A nanobody against a putative transcriptional regulator

A helical glutamate, with a charged tip and a nonpolar stem that other side chains can rest against, is the most distinctive residue of this site. It belongs to a putative transcriptional regulator from Eubacteriales, and the binder is a nanobody. Every structure here is computed, and every binding outcome is inferred from those structures rather than measured.

Target sequence: MNLPLLIQIRAETGLTQKDMAQKLNYKNKASYCLIENGKTKVTIDLALKIKNILKLNEDDFNKIFFEN

Starting nanobody: EVQLVESGGGLVQPGGSLTLSCAASGFISSNYNNAWYRQAPGKKRELVAGILSGGSTKYMDSVKGRFTISRDNAKNSVYLQMNSLRAEDTAVYYCARGYGGTEDFTNMKHWGQGTLVTVSS

Here is the predicted structure of the unmutated complex.
């Protein structure tokens, strides 16, 4: 998972980690923070939710979640 | 970290031309919207021209036919060609960048320092 790219794109969209947690229906930002720290297993369902929230194009989506 | 640096501003006579450049560095993605804004003294900052990640362009009405925005992805650079300059084009010009997930220019999170364009006799 390309965490630097995910973090940069989130920052460029203007969404905070708290905003991401809210859009994912998490109770607090700590749950999203674990994702960006590499502490959470990211399922396909979670990856698609993040794609839709950040409006990732296919190239960036693949780079973040599926390329080594 | 991420940076945008404008250049090409200066003093020019009415009817003259200038090319503004905006060099980007520190960005990992190439999926971005770019824009030029300007701010004259005592006025609000306003969108001059924008180019979406897909290549579509938009211009404010007063600059249509005179200004052209372009982008060179290989050089990570955005340009504003300004022709037929008028006194009312005098302003500080800023380049701006936002992630390309939108069809507008309201999500600009990265801004350059600005370059002054003065159009005077």
């Amino acid at each position: 998972m390309n965490l630097p790219l995910l973090i940069q794109i989130r920052a460029e969209t203007g969404l905070t980690q708290k905003d991401m947690a809210q859009k994912l229906n998490y109770k607090n930002k700590a749950s999203y923070c674990l994702i960006e720290n590499g502490k959470t297993k990211v399922t396909i369902d979670l990856a698609l939710k993040i794609k839709n929230i950040l409006k990732l194009n296919e190239d960036d989506f693949n780079k973040i979640f599926f390329e080594n | 970290e991420v940076q945008l640096v404008e250049s090409g501003g200066g003093l020019v006579q009415p009817g003259g031309s200038l090319t503004l450049s905006c060099a980007a560095s520190g960005f990992i993605s190439s999926n971005y919207n770019n824009a030029w804004y300007r701010q004259a003294p005592g006025k609000k900052r306003e969108l001059v021209a924008g180019i979406l990640s897909g290549g579509s362009t938009k211009y404010m009405d007063s600059v249509k036919g005179r200004f052209t925005i372009s982008r060179d992805n290989a050089k990570n650079s955005v340009y504003l060609q300004m022709n037929s300059l008028r006194a009312e084009d005098t302003a500080v010009y800023y380049c701006a960048r936002g992630y390309g997930g939108t069809e507008d220019f309201t999500n600009m999170k990265h801004w350059g320092q600005g370059t002054l364009v003065t159009v005077s006799s």

Numbering runs sequentially along each chain, not by an antibody scheme. The glutamate is target E12, which lies against Y99, K109 and H110 of the nanobody's CDR3 loop. The CDR1 loop meets the same region around target Q8 and I9 and extends to target N57 and D60. Each variant is made from the running best, initially the starting design, and compared with it. Replacements are always in the binder.

G101R puts arginine in place of a CDR3 glycine that grazes target K55. Predicted binding worsens. The variant has no reliable bound arrangement; perhaps the loop needs glycine's small size or backbone freedom.

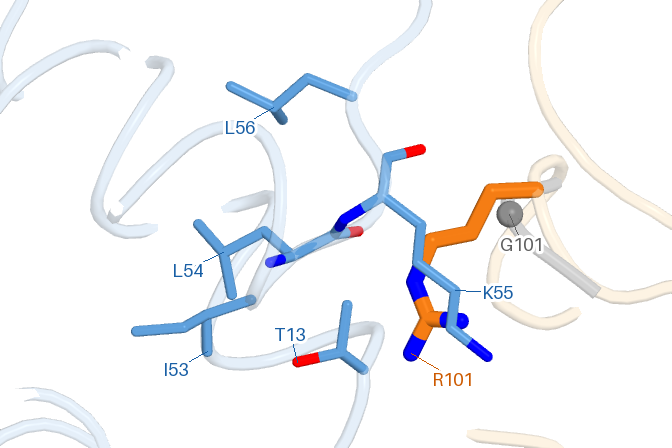
G101R laid onto the earlier pose, with the old residue gray, the new one orange and target residues, including T13 and K55, blue. These views use one predicted model apiece and draw its polar contacts as dashes; the text goes by what most predictions agree on, which may be fewer bonds.

I28P replaces a CDR1 isoleucine that rests against target P4, L5 and Q8 and hydrogen-bonds to Q8 through its backbone. Modelled affinity after I28P is reduced. No dependable pose emerges. Proline restricts the backbone and lacks an amide hydrogen, either of which could disturb this stretch.

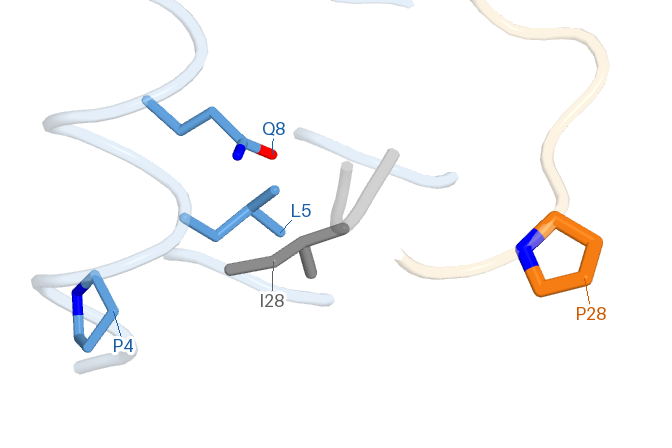
I28P laid onto the earlier pose, beside target P4, L5 and Q8.

N31T+Y99Q+G101D changes both loops. Binder N31 lies against target N57, and G101 skims target K55. Binder Y99 nestles among target I9, E12, T13 and L56, hydrogen-bonding to D60 and the N57 backbone. The computed verdict is reduced binding. The placement becomes uncertain, plausibly through loss of the tyrosine, though the replacements cannot be separated.

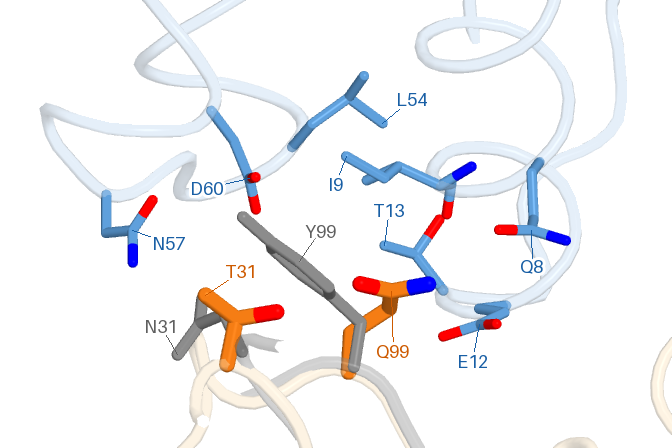
Y99Q and N31T laid onto the earlier pose, near target I9, E12, N57 and D60.

N31M alters only the asparagine beside target N57. Binding is predicted to worsen. There is no trustworthy pose to inspect, but a short polar amide may suit this polar neighbor better than a long, greasy chain.

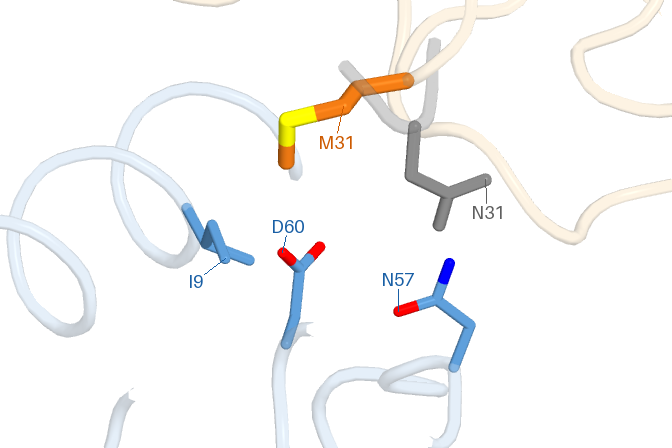
N31M laid onto the earlier pose, with target I9, N57 and D60.

G26L+I28L+Y99A replaces the CDR1 residues whose backbones bond to target Q8, along with the tyrosine that spans target E12 and D60. Expected affinity is reduced. The nanobody finds no convincing position. Alanine can supply neither the ring nor the hydroxyl, although the leucines may also contribute.

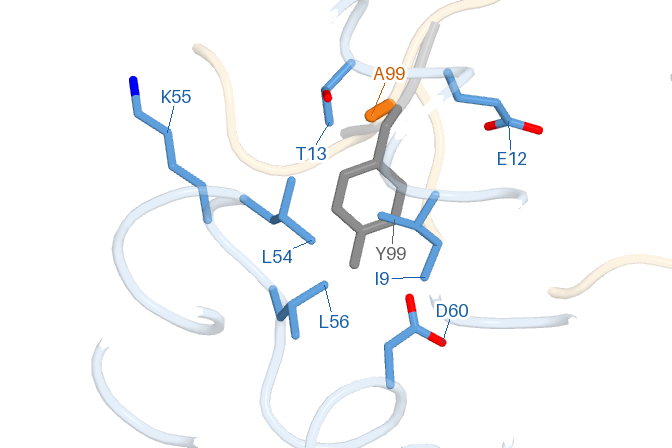
Y99A laid onto the earlier pose, among target I9, E12, T13, L56 and D60.

E103T removes a negative charge from a CDR3 position with no lasting target contact. The verdict on E103T is unchanged predicted binding. Threonine also stays clear of the target, probably explaining the indifference, and the replacement is not kept.

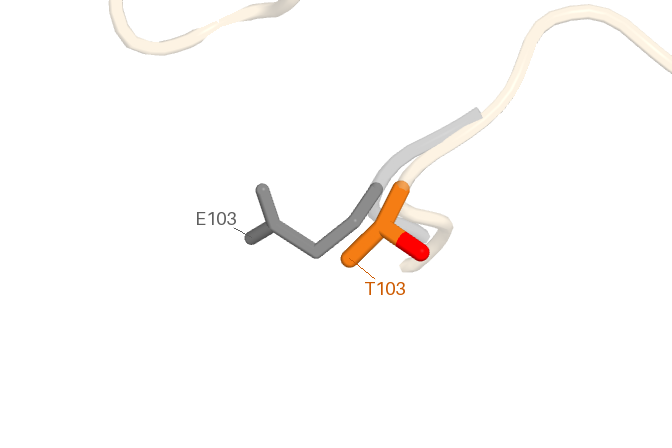
E103T, with no target residue close enough to draw.

I28T+G101Y+K109T changes the isoleucine against target P4, L5 and Q8, the glycine near target K55 and the lysine against target E12. Modelled binding worsens. The new contacts cannot be read reliably. Lost nonpolar surface, added bulk and lost positive charge are all possible causes.

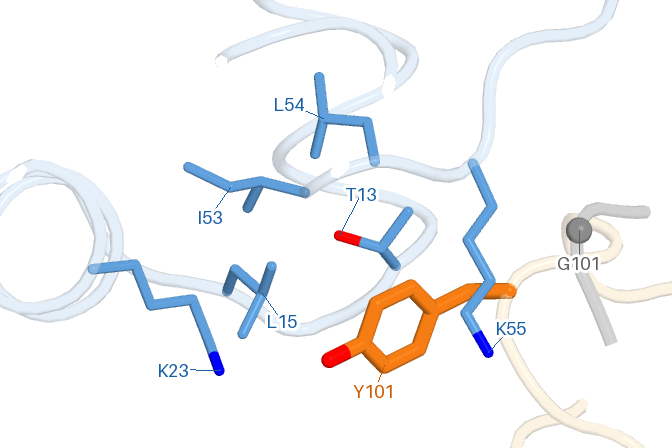
G101Y, with target T13, L15, I53 and K55 among the residues drawn.

N107T replaces a CDR3 asparagine that only brushes target E12. Predicted affinity is unchanged. Threonine makes the same glancing contact, suggesting a peripheral position, and the starting design remains the running best.

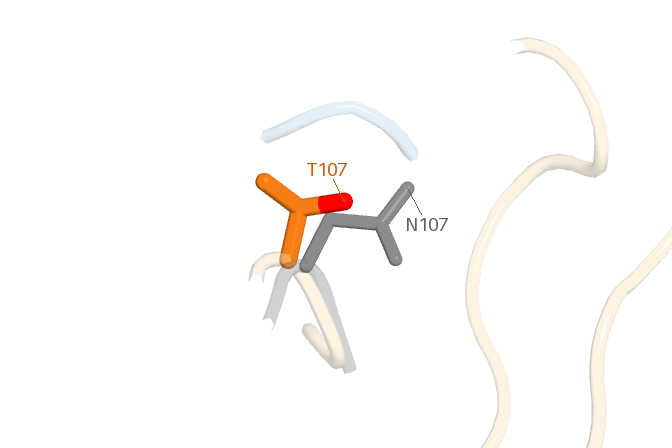
N107T, with no target residue within drawing range.

S29E replaces a CDR1 serine that sits against target I9 and hydrogen-bonds to target D60. The computed verdict is reduced binding. No clear pose survives, plausibly because glutamate brings a negative charge toward aspartate where serine offered a hydrogen-bond donor.

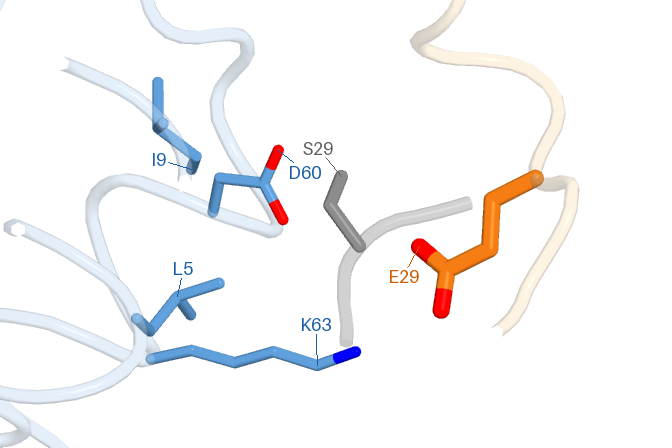
S29E laid onto the earlier pose, near target L5, I9, D60 and K63.

N31H puts histidine at the position touching target N57. Binding worsens in the prediction, and the bound arrangement is again uncertain. Since both methionine and a polar ring fare poorly, asparagine's particular size and shape may matter more than polarity alone.

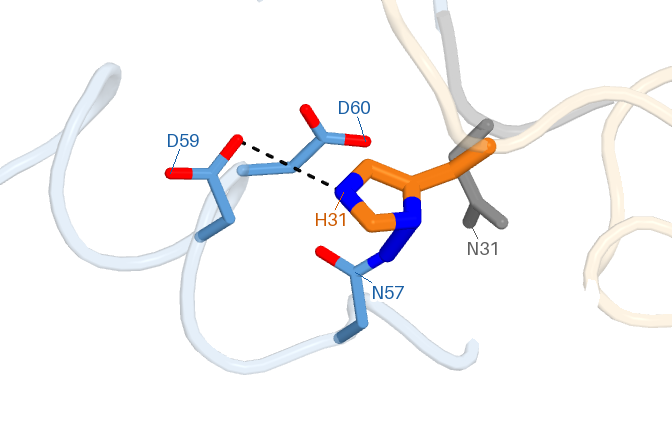
N31H beside target N57, D59 and D60.

T102Y enlarges a CDR3 threonine that has no persistent target contact. Expected affinity is unchanged. The tyrosine does reach target T13, so a new contact need not bring a benefit. It is not carried forward.

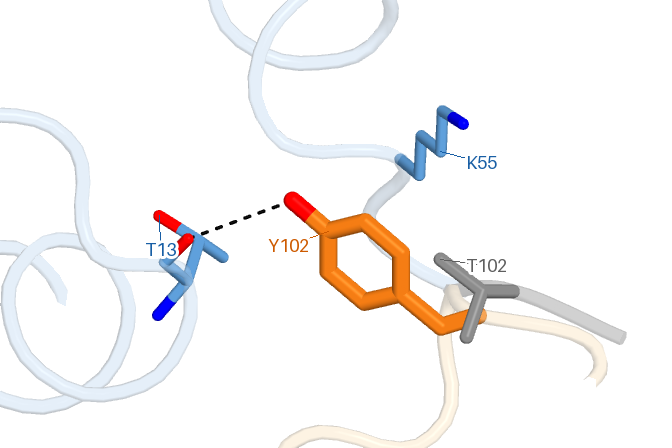
T102Y with target T13 and K55.

G98S adds a small side chain to a CDR3 glycine that lightly touches target E12. The verdict on G98S is greatly improved predicted binding, and it becomes the running best. The serine itself makes no regular target contact. Instead, binder V2 now meets target E12 and binder F27 settles against target L5 and I9, while binder I28 withdraws from target L5 and Q8. The effect therefore seems indirect: serine may restrict the backbone just before binder Y99, favoring a seating that brings the F27 ring onto nonpolar surface.

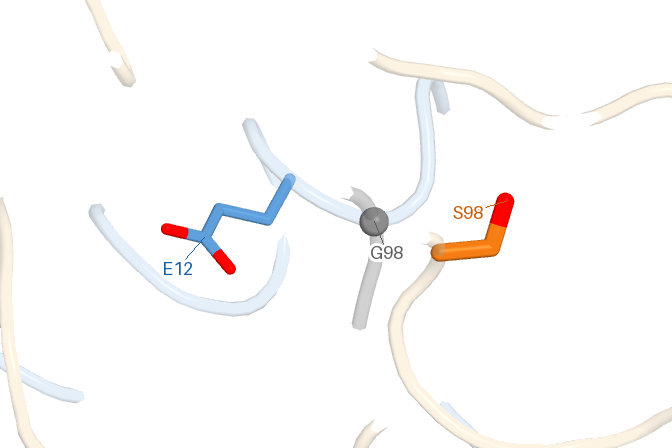
G98S with target E12.

L52S, made on the G98S design, replaces a CDR2 leucine with no sustained target contact. Modelled binding worsens. Serine makes none either, but binder S30 loses a hydrogen bond to target N57, and binder Y32 loses its hydrogen bond and packing with target E12. Binder H110 gains a hydrogen bond to that glutamate. The leucine may help support CDR1 from behind.

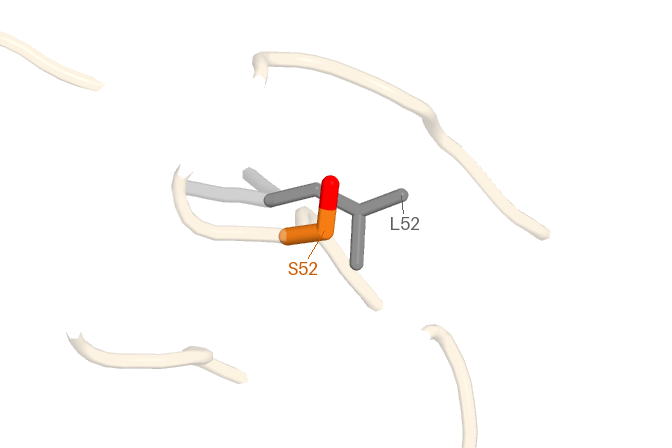
L52S, with no target residue near enough to show.

I28V+G100A+G101E changes the isoleucine, now just skimming target K63, and the CDR3 glycines that graze target K55. Computed affinity is sharply reduced. No credible pose remains. Crowding or stiffening at the glycines is a reasonable suspect, but this variant does not isolate it.

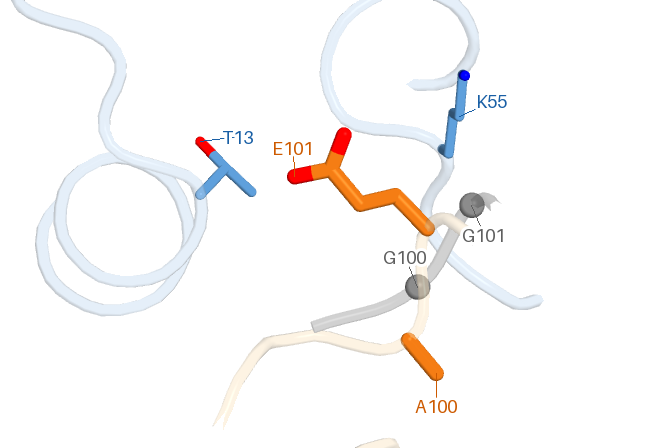
G101E and G100A near target T13 and K55.

G101W places the largest side chain on a glycine at the fringe of target K55. The predicted verdict is greatly reduced binding. Tryptophan lies against target T13 and K55, yet binder F27 loses target L5 and binder S30 loses its bond to target N57. Accommodating a side chain here appears to pull CDR1 out of position.

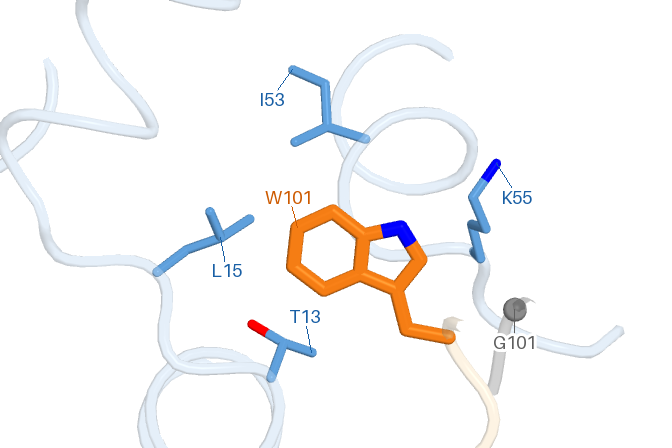
G101W among target T13, L15, I53 and K55.

Y32F+T102S+K109R removes the hydroxyl from a CDR1 tyrosine that both leans on and hydrogen-bonds to target E12. It also trims the noncontacting threonine and replaces a lysine now only brushing target E12 and T13. Predicted binding improves greatly, and all these replacements join G98S in the running best. Binder F32 stays against target E12 without the hydrogen bond, S102 remains out of contact, and R109 lies along target T13 and G14. Arginine's broad, flat end may cover that surface better, and phenylalanine spares the cost of burying a hydroxyl, but no single replacement can take the credit.

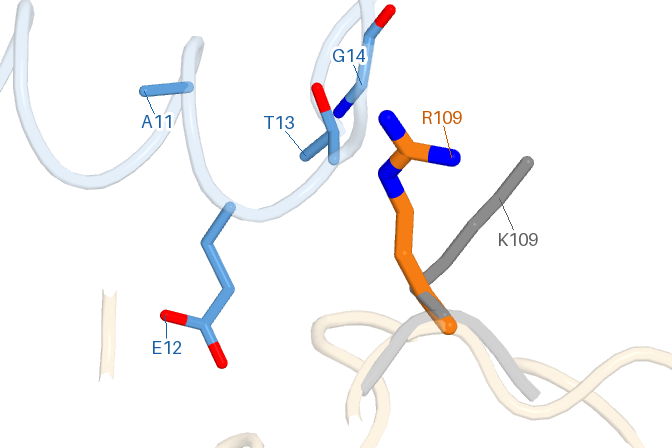
K109R beside target A11, E12, T13 and G14.

I28Q+N31K+G101Q replaces the isoleucine at the edge of target D60 and K63, the glycine near target K55, and the asparagine that now bonds to the target K55 backbone while touching N57. Modelled affinity is sharply reduced. The pose is unresolved, so the cause is unclear, though the result agrees with the single replacements at binder positions 31 and 101.

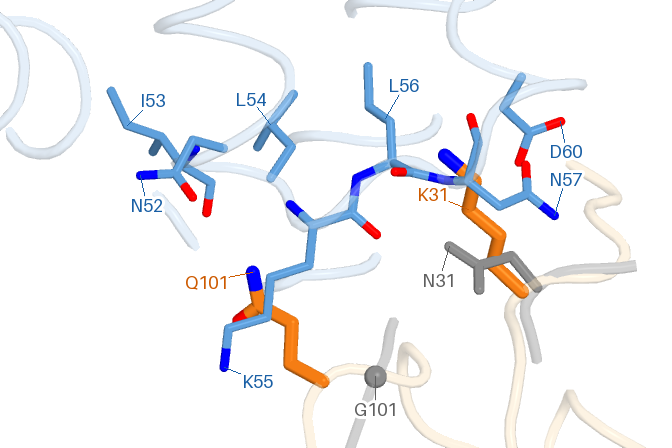
N31K and G101Q laid onto the earlier pose, near target L54, K55, N57 and D60.

F27Y+N31D+R109Q changes the ring lying across target L5, Q8, I9 and E12, the asparagine at target K55 and N57, and the arginine over target T13 and G14. The computed verdict is greatly reduced binding. The complex has no dependable arrangement. A hydroxyl in a largely nonpolar patch, a lost side-chain donor and added negative charge near target D60, or the missing arginine could each be responsible.

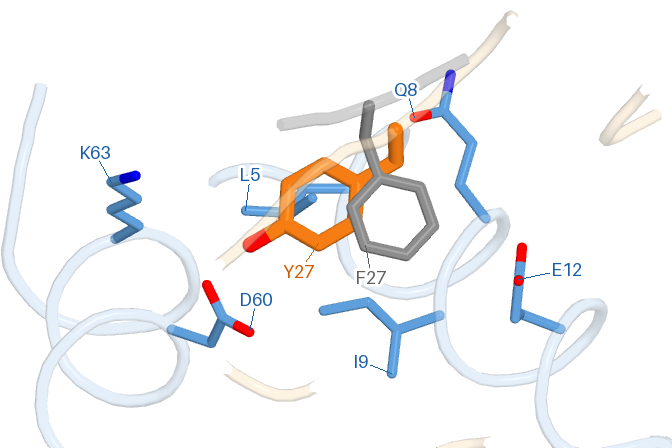
F27Y laid onto the earlier pose, against target L5, Q8, I9 and E12.

The best design overall carries Y32F+G98S+T102S+K109R. It is predicted to bind far better than the start, with a confidently modelled interface.

Final nanobody: EVQLVESGGGLVQPGGSLTLSCAASGFISSNFNNAWYRQAPGKKRELVAGILSGGSTKYMDSVKGRFTISRDNAKNSVYLQMNSLRAEDTAVYYCARSYGGSEDFTNMRHWGQGTLVTVSS

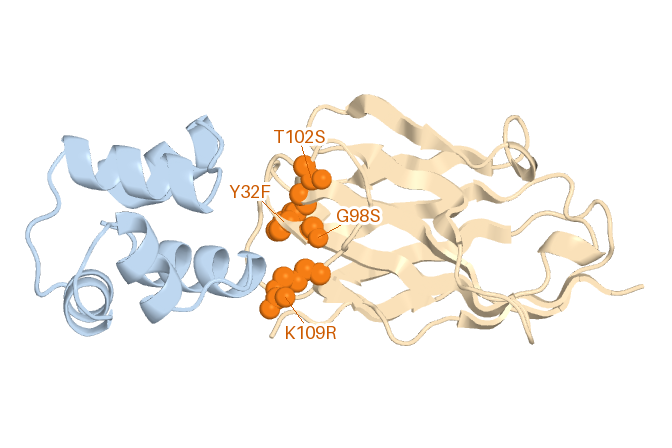
The final complex, with the target pale blue, the binder pale orange and side chains that differ from the start as orange spheres.

For this target, the predictions favor aromatic rings along the helix bearing the glutamate. Binder F27 covers target L5, Q8, I9 and E12, while binder Y99 fits among target I9, E12, T13 and L56 and bonds to D60. Target E12 also receives packing from binder F32 and H110, a backbone hydrogen bond from H110 and a salt bridge from binder R97. Next to it, an arginine at binder position 109 covers target T13 and G14.

At the polar edge, the predictions favor short hydrogen-bonding side chains: binder S29 for target D60, binder S30 for target N57, and binder N31 for the target K55 backbone. They also favor serine at binder position 98, leucine at 52 and glycine at 101, probably for loop shape. The replacements tried singly at 102, 103 and 107 make little difference. What they disfavor is proline at 28, glutamate at 29, larger residues at 31, and bulk at 101 even when it adds contact.